# Side-chain preferences of a minibinder against an anti-sigma factor antagonist

The target is an anti-sigma factor antagonist, with the sequence: MSFNTEERYNCVIIEFKGNVMGGPDAIELNTTLHELIDSGKKNVVVDLARVKFMNSSGLGMLIGGLTTMRNAGGDLRIANAADKIESLLIITKLITVFEHFRSLDEAVASFEKQ

The starting minibinder has the sequence: MSKEDQLEQAQKDVRAAVEGGELRPVERATANFARLFQELVFDDTGTGEERRRLWKYLYISVDLIQGFKERNQ

A model of the two together, with the target as the first chain:
Amino acid sequence: MSFNTEERYNCVIIEFKGNVMGGPDAIELNTTLHELIDSGKKNVVVDLARVKFMNSSGLGMLIGGLTTMRNAGGDLRIANAADKIESLLIITKLITVFEHFRSLDEAVASFEKQ
Amino acid sequence: MSKEDQLEQAQKDVRAAVEGGELRPVERATANFARLFQELVFDDTGTGEERRRLWKYLYISVDLIQGFKERNQ
Repeated sequence: MSFNTEERYNCVIIEFKGNVMGGPDAIELNTTLHELIDSGKKNVVVDLARVKFMNSSGLGMLIGGLTTMRNAGGDLRIANAADKIESLLIITKLITVFEHFRSLDEAVASFEKQ
Repeated sequence: MSKEDQLEQAQKDVRAAVEGGELRPVERATANFARLFQELVFDDTGTGEERRRLWKYLYISVDLIQGFKERNQ
């Protein structure tokens, strides 16, 4: 898995590509999130549009990122989850821990009105 | 019984339900696990070791639930 970052006015977009399976990628994500927090950027949108598969370790990585951002006073929200990934969140009954959106634009907009 | 002990038992109940092979027991065990996990993962008072056990229980439970769903398609 790889990911890119793109800054917006009120959040940072993290676009994931490939399979989200944790491991070394979890370390890299954690480092990136702490760097964002250190620079005052506490709101993140994870864009899952290019993610084809996610396992339990990948889900744990996303939940860990969520707790990191909430502990800093911000949030991590998800966008564009494919049907299979949304199904994983539904069958595990963990979909409610995230604010999730059908599109990247909706997720970004969710941070604009506070 | 502590919330962590309850979560460990909830993970074991997911395993037992999955081994039983019926959808509704799996759904009930999953709901109970997810509720307890959410209560604990956002509680910032645990030690590092206690929090690592939460992730372990998550991995085990999610793998069991996902495997059940795949076998029952």

All structures and effects on binding described here are computed predictions, presumably reasonable but not measured.

## The central faces of helices 2 and 3

The first candidate, Tyr59→Phe, removes the hydroxyl from a helix 3 residue that rests against target Ser56 and Ser57. The predicted direction of binding is downward, and the starting sequence remains the working design. The variant has no reliable bound pose, but a polar group may suit these serines better than a bare ring does.

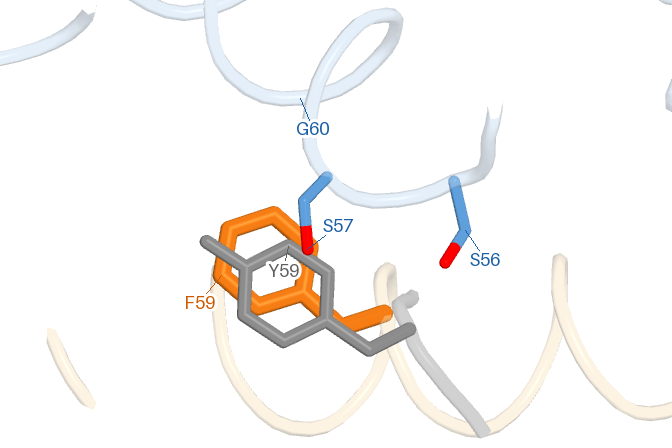
Tyr59→Phe near target Ser56, Ser57 and Gly60, with the old side chain in gray, the new one in orange and target residues in blue. In every panel, a dashed line is a polar contact in that particular model; the text follows the consensus of the predictions, so the two can differ.

Gln38→Leu/Tyr59→Thr changes the same tyrosine together with a helix 2 glutamine, which hydrogen-bonds to the target's Thr96 and Lys93 backbone and touches its Val97. The pair renders the binder far less sticky toward the target in the prediction and is set aside. No dependable complex emerges, and the loss cannot be assigned to either mutation alone.

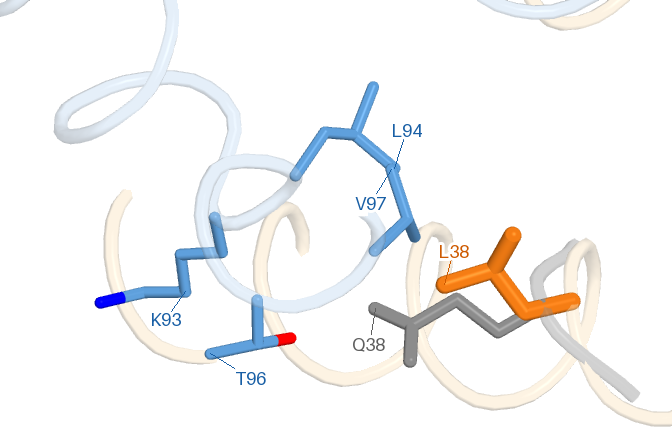
Gln38→Leu, laid onto the earlier design's pose, with target Lys93, Leu94, Thr96 and Val97.

Gln38→Ile/Asp44→Leu replaces that glutamine along with a loop aspartate that only grazes target Asn71. Put simply, the binder is expected to stick far more tightly, and this candidate becomes the working design. Ile38 lies against target Leu94 and Val97, Leu44 meets target Asn71, and binder Phe42 loses its contact with Val97. Covering a hydrophobic patch plausibly repays the lost hydrogen bonds, although the contributions of the two mutations are not separated.

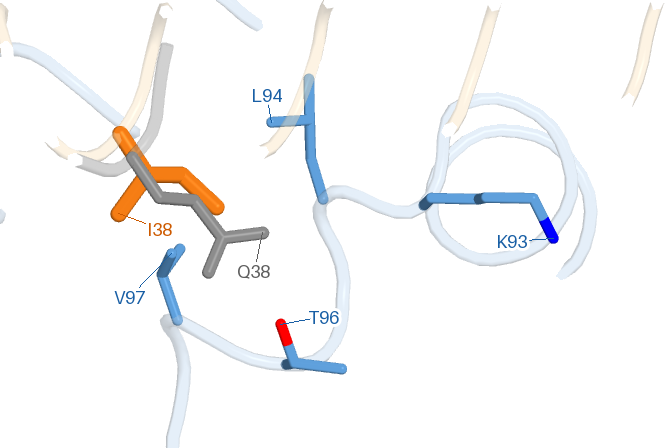
Gln38→Ile beside target Lys93, Leu94, Thr96 and Val97.

In Val41→Ser/Leu58→Phe, the original valine sits against target Ile63 and Thr67, while the leucine just reaches target Gly60, Ile63 and Leu94. The variant is predicted to lose a great deal of affinity and is not kept. Its placement on the target is uncertain. A small polar serine may leave Ile63 poorly covered, though this pair alone cannot exclude an effect of the phenylalanine.

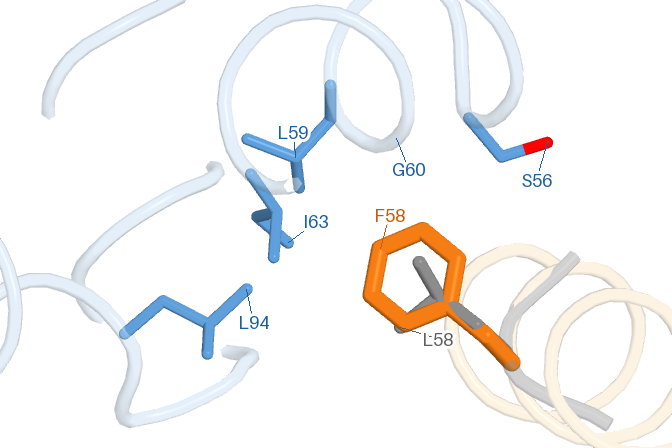
Leu58→Phe among target Ser56, Leu59, Gly60, Ile63 and Leu94.

## Helix 3 beside target Ile91 and Thr92

Lys69→His alters a residue near the end of helix 3 that leans on target Ile91. Here the mutation raises predicted binding, and His69 joins the working design. The histidine touches the same isoleucine, so the contacts do not explain the gain. A compact, largely uncharged ring may suit this nonpolar neighbor better than a flexible, charged chain.

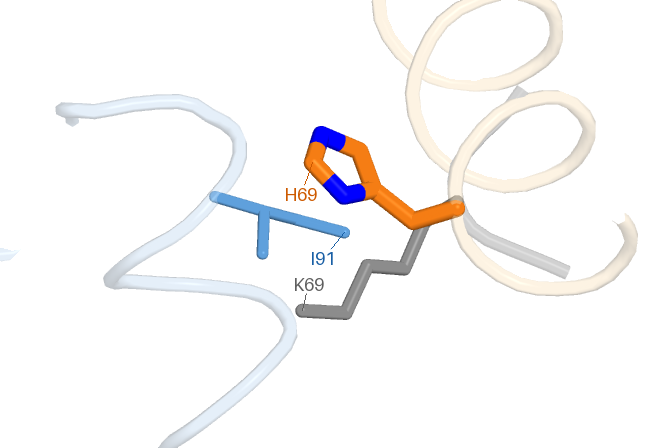
Lys69→His next to target Ile91.

Val62→Leu enlarges a side chain nestled among target Ser56, Leu59 and Thr92. This variant is modelled to bind far less tightly than the working design, which keeps its valine. Leucine retains the same partners, but the surrounding contacts shift. Binder Tyr59 trades target Ser56 for Gly60, which binder Trp55 lets go; binder Ile65 reaches target Thr92; and binder Gln66 hydrogen-bonds to the Ser56 backbone. The rearrangement suggests a closely fitted site where a different shape disturbs the seating of the helix.

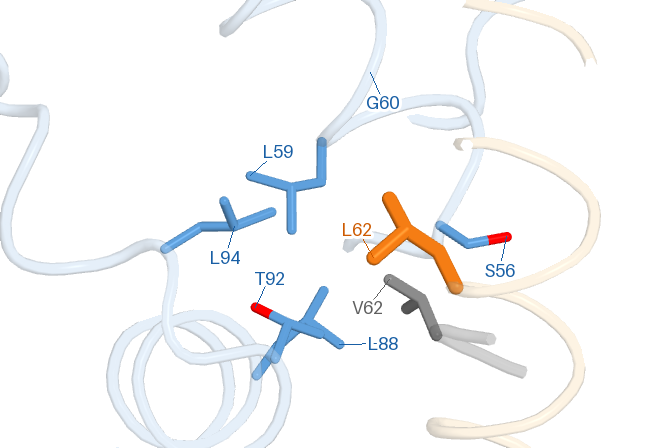
Val62→Leu with target Ser56, Leu59, Gly60, Leu88, Thr92 and Leu94.

## Helix 2 near target Arg70 and Lys93

Phe42→Tyr adds a hydroxyl to a ring that lies against target Leu66, Thr67 and Arg70. Computed binding moves downward, so phenylalanine stays. The tyrosine hydrogen-bonds to Arg70 in place of the earlier packing, while binder Trp55 gains a hydrogen bond to the target's Gly60 backbone and loses contact with its Gly64. Polar bonds must compete with water, and these probably do not repay the lost packing.

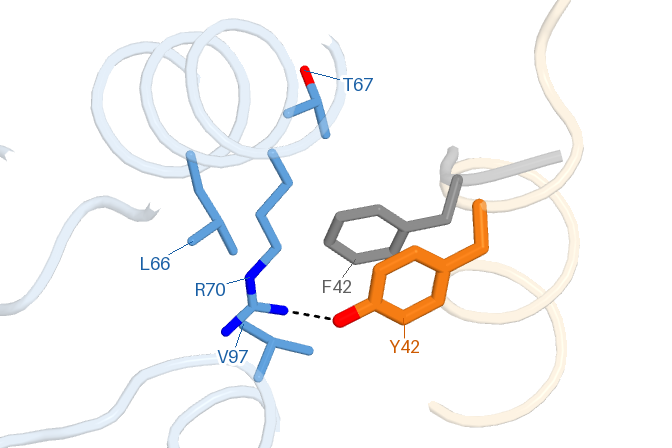
Phe42→Tyr beside target Leu66, Thr67, Arg70 and Val97.

Ala34→Trp places a large indole where a methyl group meets target Lys93. The change leaves the modelled binder far less sticky toward the target and is dropped. No trustworthy pose is obtained. Helix 2 likely passes too close to the target here to accommodate so much bulk.

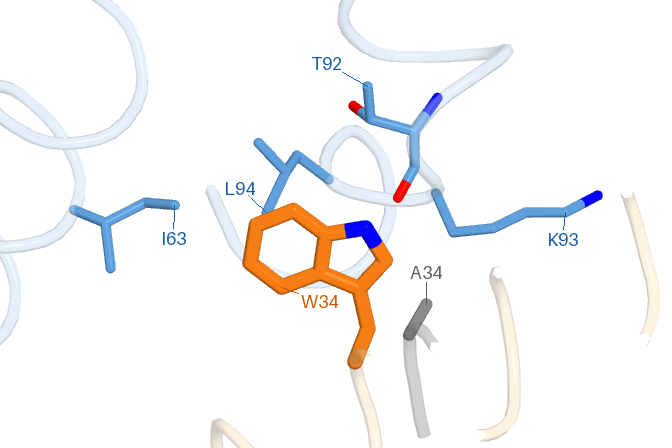
Ala34→Trp with target Ile63, Thr92, Lys93 and Leu94.

## Along helix 3 and its neighbors

Leu58→Phe is next made alone, at the leucine that skims target Gly60, Ile63 and Leu94. In short, the binder is predicted to stick about as before, and Leu58 is retained. The ring settles against target Leu59, Gly60 and Leu94, so fuller contact need not bring a benefit. Its tolerance also points to Val41→Ser as the likely cause of the earlier pair's loss, although the working design has since acquired His69.

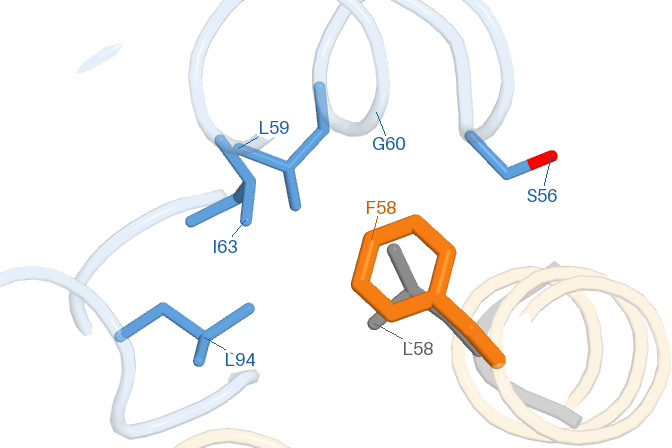
Leu58→Phe near target Ser56, Leu59, Gly60, Ile63 and Leu94.

Ile65→Tyr/His69→Arg replaces residues one helical turn apart, both in contact with target Ile91. The variant is expected to lose much affinity and is discarded. It cannot be placed reliably on the target. A bulky phenol and a long, charged side chain could each sit poorly around the isoleucine, and their effects are not distinguished.

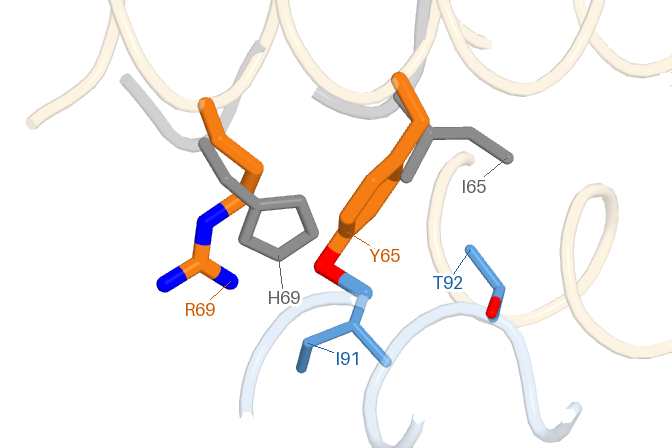
Ile65→Tyr/His69→Arg with target Ile91.

Tyr59→Asn puts a small amide in place of the ring lying on target Ser56 and Ser57. Here predicted binding holds about steady, and the working design keeps tyrosine. Asparagine only brushes the serines, which implies that ring packing is dispensable. Since phenylalanine fares worse in the starting design, the useful feature may be the neutral polar group that tyrosine and asparagine both offer.

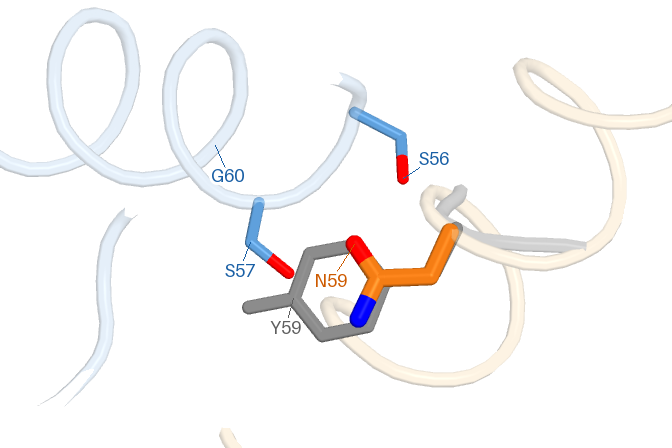
Tyr59→Asn near target Ser56, Ser57 and Gly60.

Ile38→Tyr/Tyr59→Phe changes the isoleucine covering target Leu94 and Val97 and the tyrosine beside the target serines. This candidate is computed to bind far less tightly than the working design and is not adopted. Tyr38 keeps Val97 but loses Leu94, Phe59 still touches the serines, and binder Ile65 gains contact with target Thr92. Phe59 is already unfavorable alone in the starting design, and uncovering Leu94 may add to the cost.

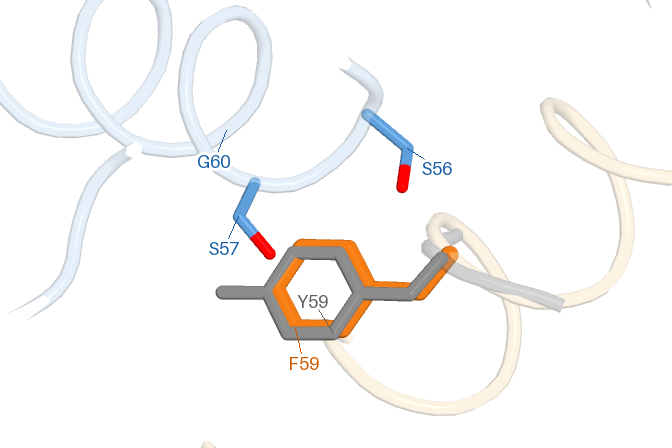
Tyr59→Phe beside target Ser56, Ser57 and Gly60.

Ser61→Ala concerns a helix 3 residue with no persistent contact with the target. Predicted binding shows no clear movement in either direction, and serine stays. Alanine likewise finds no lasting partner, which probably explains the indifference. Binder Trp55 again exchanges contact with target Gly64 for a hydrogen bond to the target's Gly60 backbone, so that exchange is unlikely by itself to explain the loss with Phe42→Tyr.

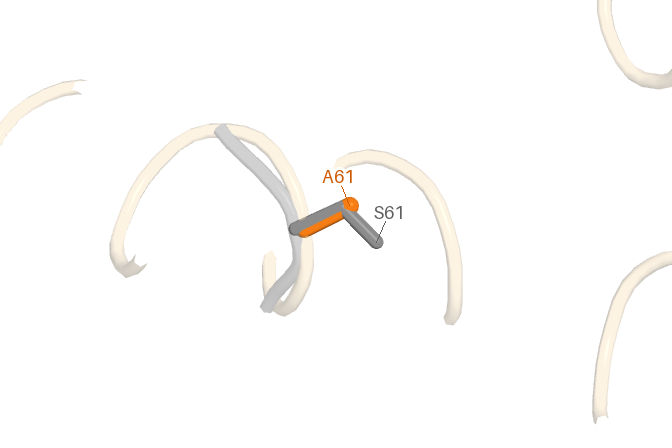
Ser61→Ala, with no target residue close enough to be drawn.

## The contact face of helix 2

Ala34→Asn/Phe42→Thr introduces polar residues at the alanine beside target Lys93 and at the ring spanning target Leu66, Thr67 and Arg70. Together they make the modelled binder much less sticky, and neither is kept. Asn34 hydrogen-bonds to the target's Thr92 backbone and touches its Leu94, while Thr42 makes a backbone hydrogen bond to target Asn71. Binder Glu27 and Leu58 gain contact with target Lys93 and Ile63, respectively, but binder Ile38 loses Leu94. The new interactions apparently cannot replace the lost hydrophobic packing, though either mutation could be responsible.

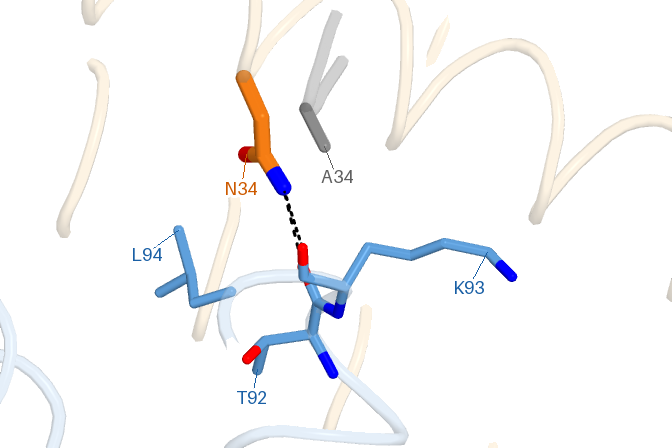
Ala34→Asn with target Thr92, Lys93 and Leu94.

Ile38→Leu/Phe42→Asp swaps the isoleucine on target Leu94 and Val97 for its isomer, and the ring on target Leu66, Thr67 and Arg70 for an acid. Put plainly, the binder is predicted to stick less tightly, and the working design is unchanged. Leu38 preserves the isoleucine's partners, whereas Asp42 makes no lasting contact, even with Arg70 nearby. Loss of the ring is therefore the likelier cause, although it is not isolated.

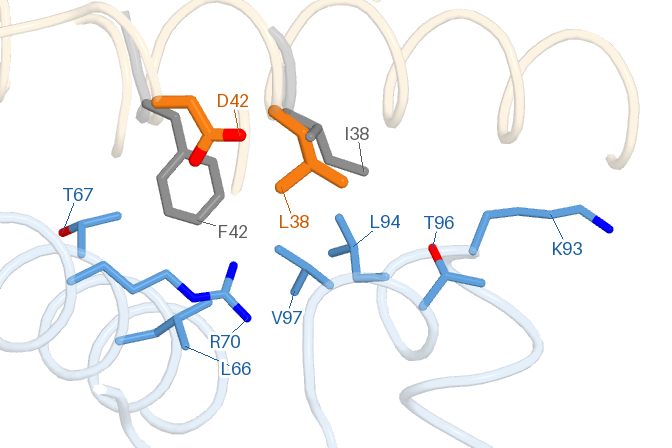
Ile38→Leu/Phe42→Asp with target residues including Leu66, Thr67, Arg70, Leu94 and Val97.

## Helix 3 around target Ser56

Val62→Ile/His69→Ile alters the valine among target Ser56, Leu59 and Thr92 and the histidine on target Ile91. The variant is expected to suffer a large loss of affinity and is set aside. Ile69 still meets Ile91, but Ile62 loses Thr92, and binder Thr30 parts from target Lys93. As with leucine, extra bulk at position 62 may be to blame, though removing the histidine could also contribute.

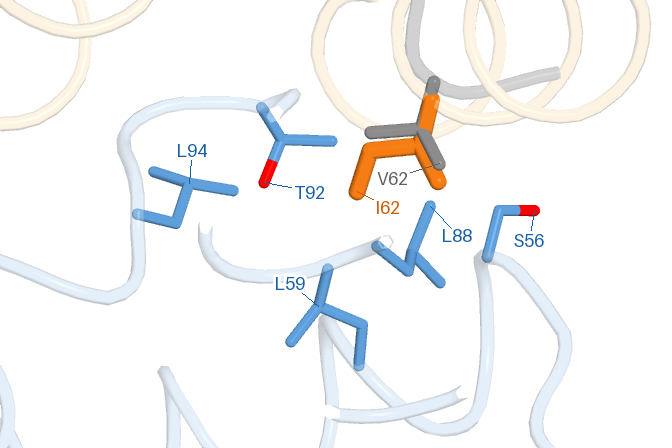
Val62→Ile among target Ser56, Leu59, Leu88, Thr92 and Leu94.

Val62→Ser puts a smaller, polar side chain into the same site between target Ser56, Leu59 and Thr92. Here the mutation sharply lowers computed binding, and valine remains. Serine touches only Ser56, and binder Trp55 loses contact with target Gly60. Together with the leucine result, this suggests that the site needs nonpolar filling of a particular size and shape.

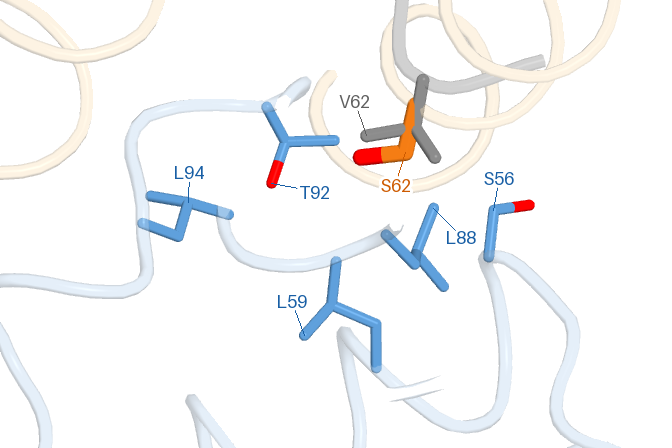
Val62→Ser with target Ser56, Leu59, Leu88, Thr92 and Leu94.

Tyr59→Asp brings a negative charge to the position resting on target Ser56 and Ser57. This variant is predicted to bind less tightly than the working design and is not carried forward. Aspartate hydrogen-bonds to Ser56, but binder Val62 loses contact with target Leu59. Because the similarly sized asparagine is tolerated, the cost of drawing a charge partly out of water is a plausible explanation.

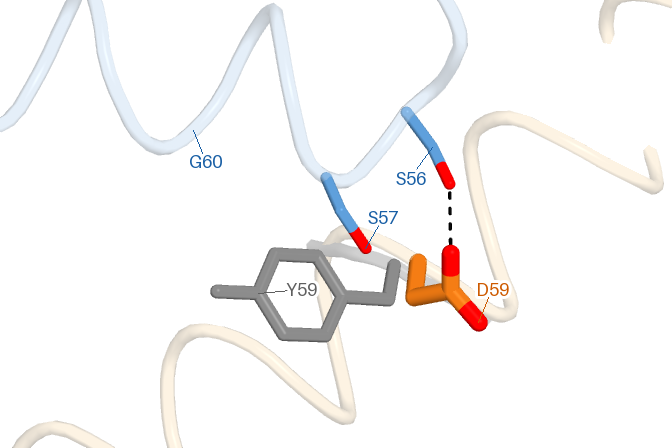
Tyr59→Asp near target Ser56, Ser57 and Gly60.

## The interface as a whole

The best design overall carries Gln38→Ile/Asp44→Leu/Lys69→His. It is predicted to bind far better than the start, with a confidently modelled interface.

Its sequence is: MSKEDQLEQAQKDVRAAVEGGELRPVERATANFARLFIELVFDLTGTGEERRRLWKYLYISVDLIQGFHERNQ

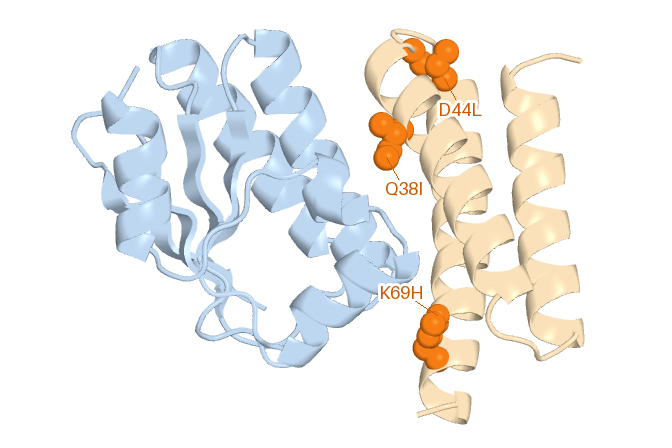
The final complex, with the target in pale blue, the binder in pale orange and the side chains that differ from the start as orange spheres.

The predictions favor a largely nonpolar, closely fitted face on binder helices 2 and 3. On helix 2, this means a small Ala34 beside target Lys93, an aliphatic Ile38 over target Leu94 and Val97, Val41 against target Ile63 and Thr67, and Phe42 across target Leu66, Thr67 and Arg70. Support for Ile38 and Val41 comes from paired mutations. Leu44 arrives with Ile38 but is not among the final contacts, so its role remains uncertain.

On helix 3, the predictions favor valine at position 62, histidine over lysine at 69 and probably the existing isoleucine at 65, the last two flanking target Ile91. Position 59 does best with the neutral polar tyrosine or asparagine, while 58 accepts phenylalanine and 61 accepts alanine. Binder Thr30, Ala31, Phe37, Trp55, Asp63 and Gln66 also contact the target, but their preferences are untested. The changes to avoid are great bulk at 34, a larger or a polar residue at 62, phenylalanine or aspartate at 59, and polar replacements at 42 and probably 41. On this surface, an added hydrogen bond is generally predicted to be a poor trade for well-fitted hydrophobic packing.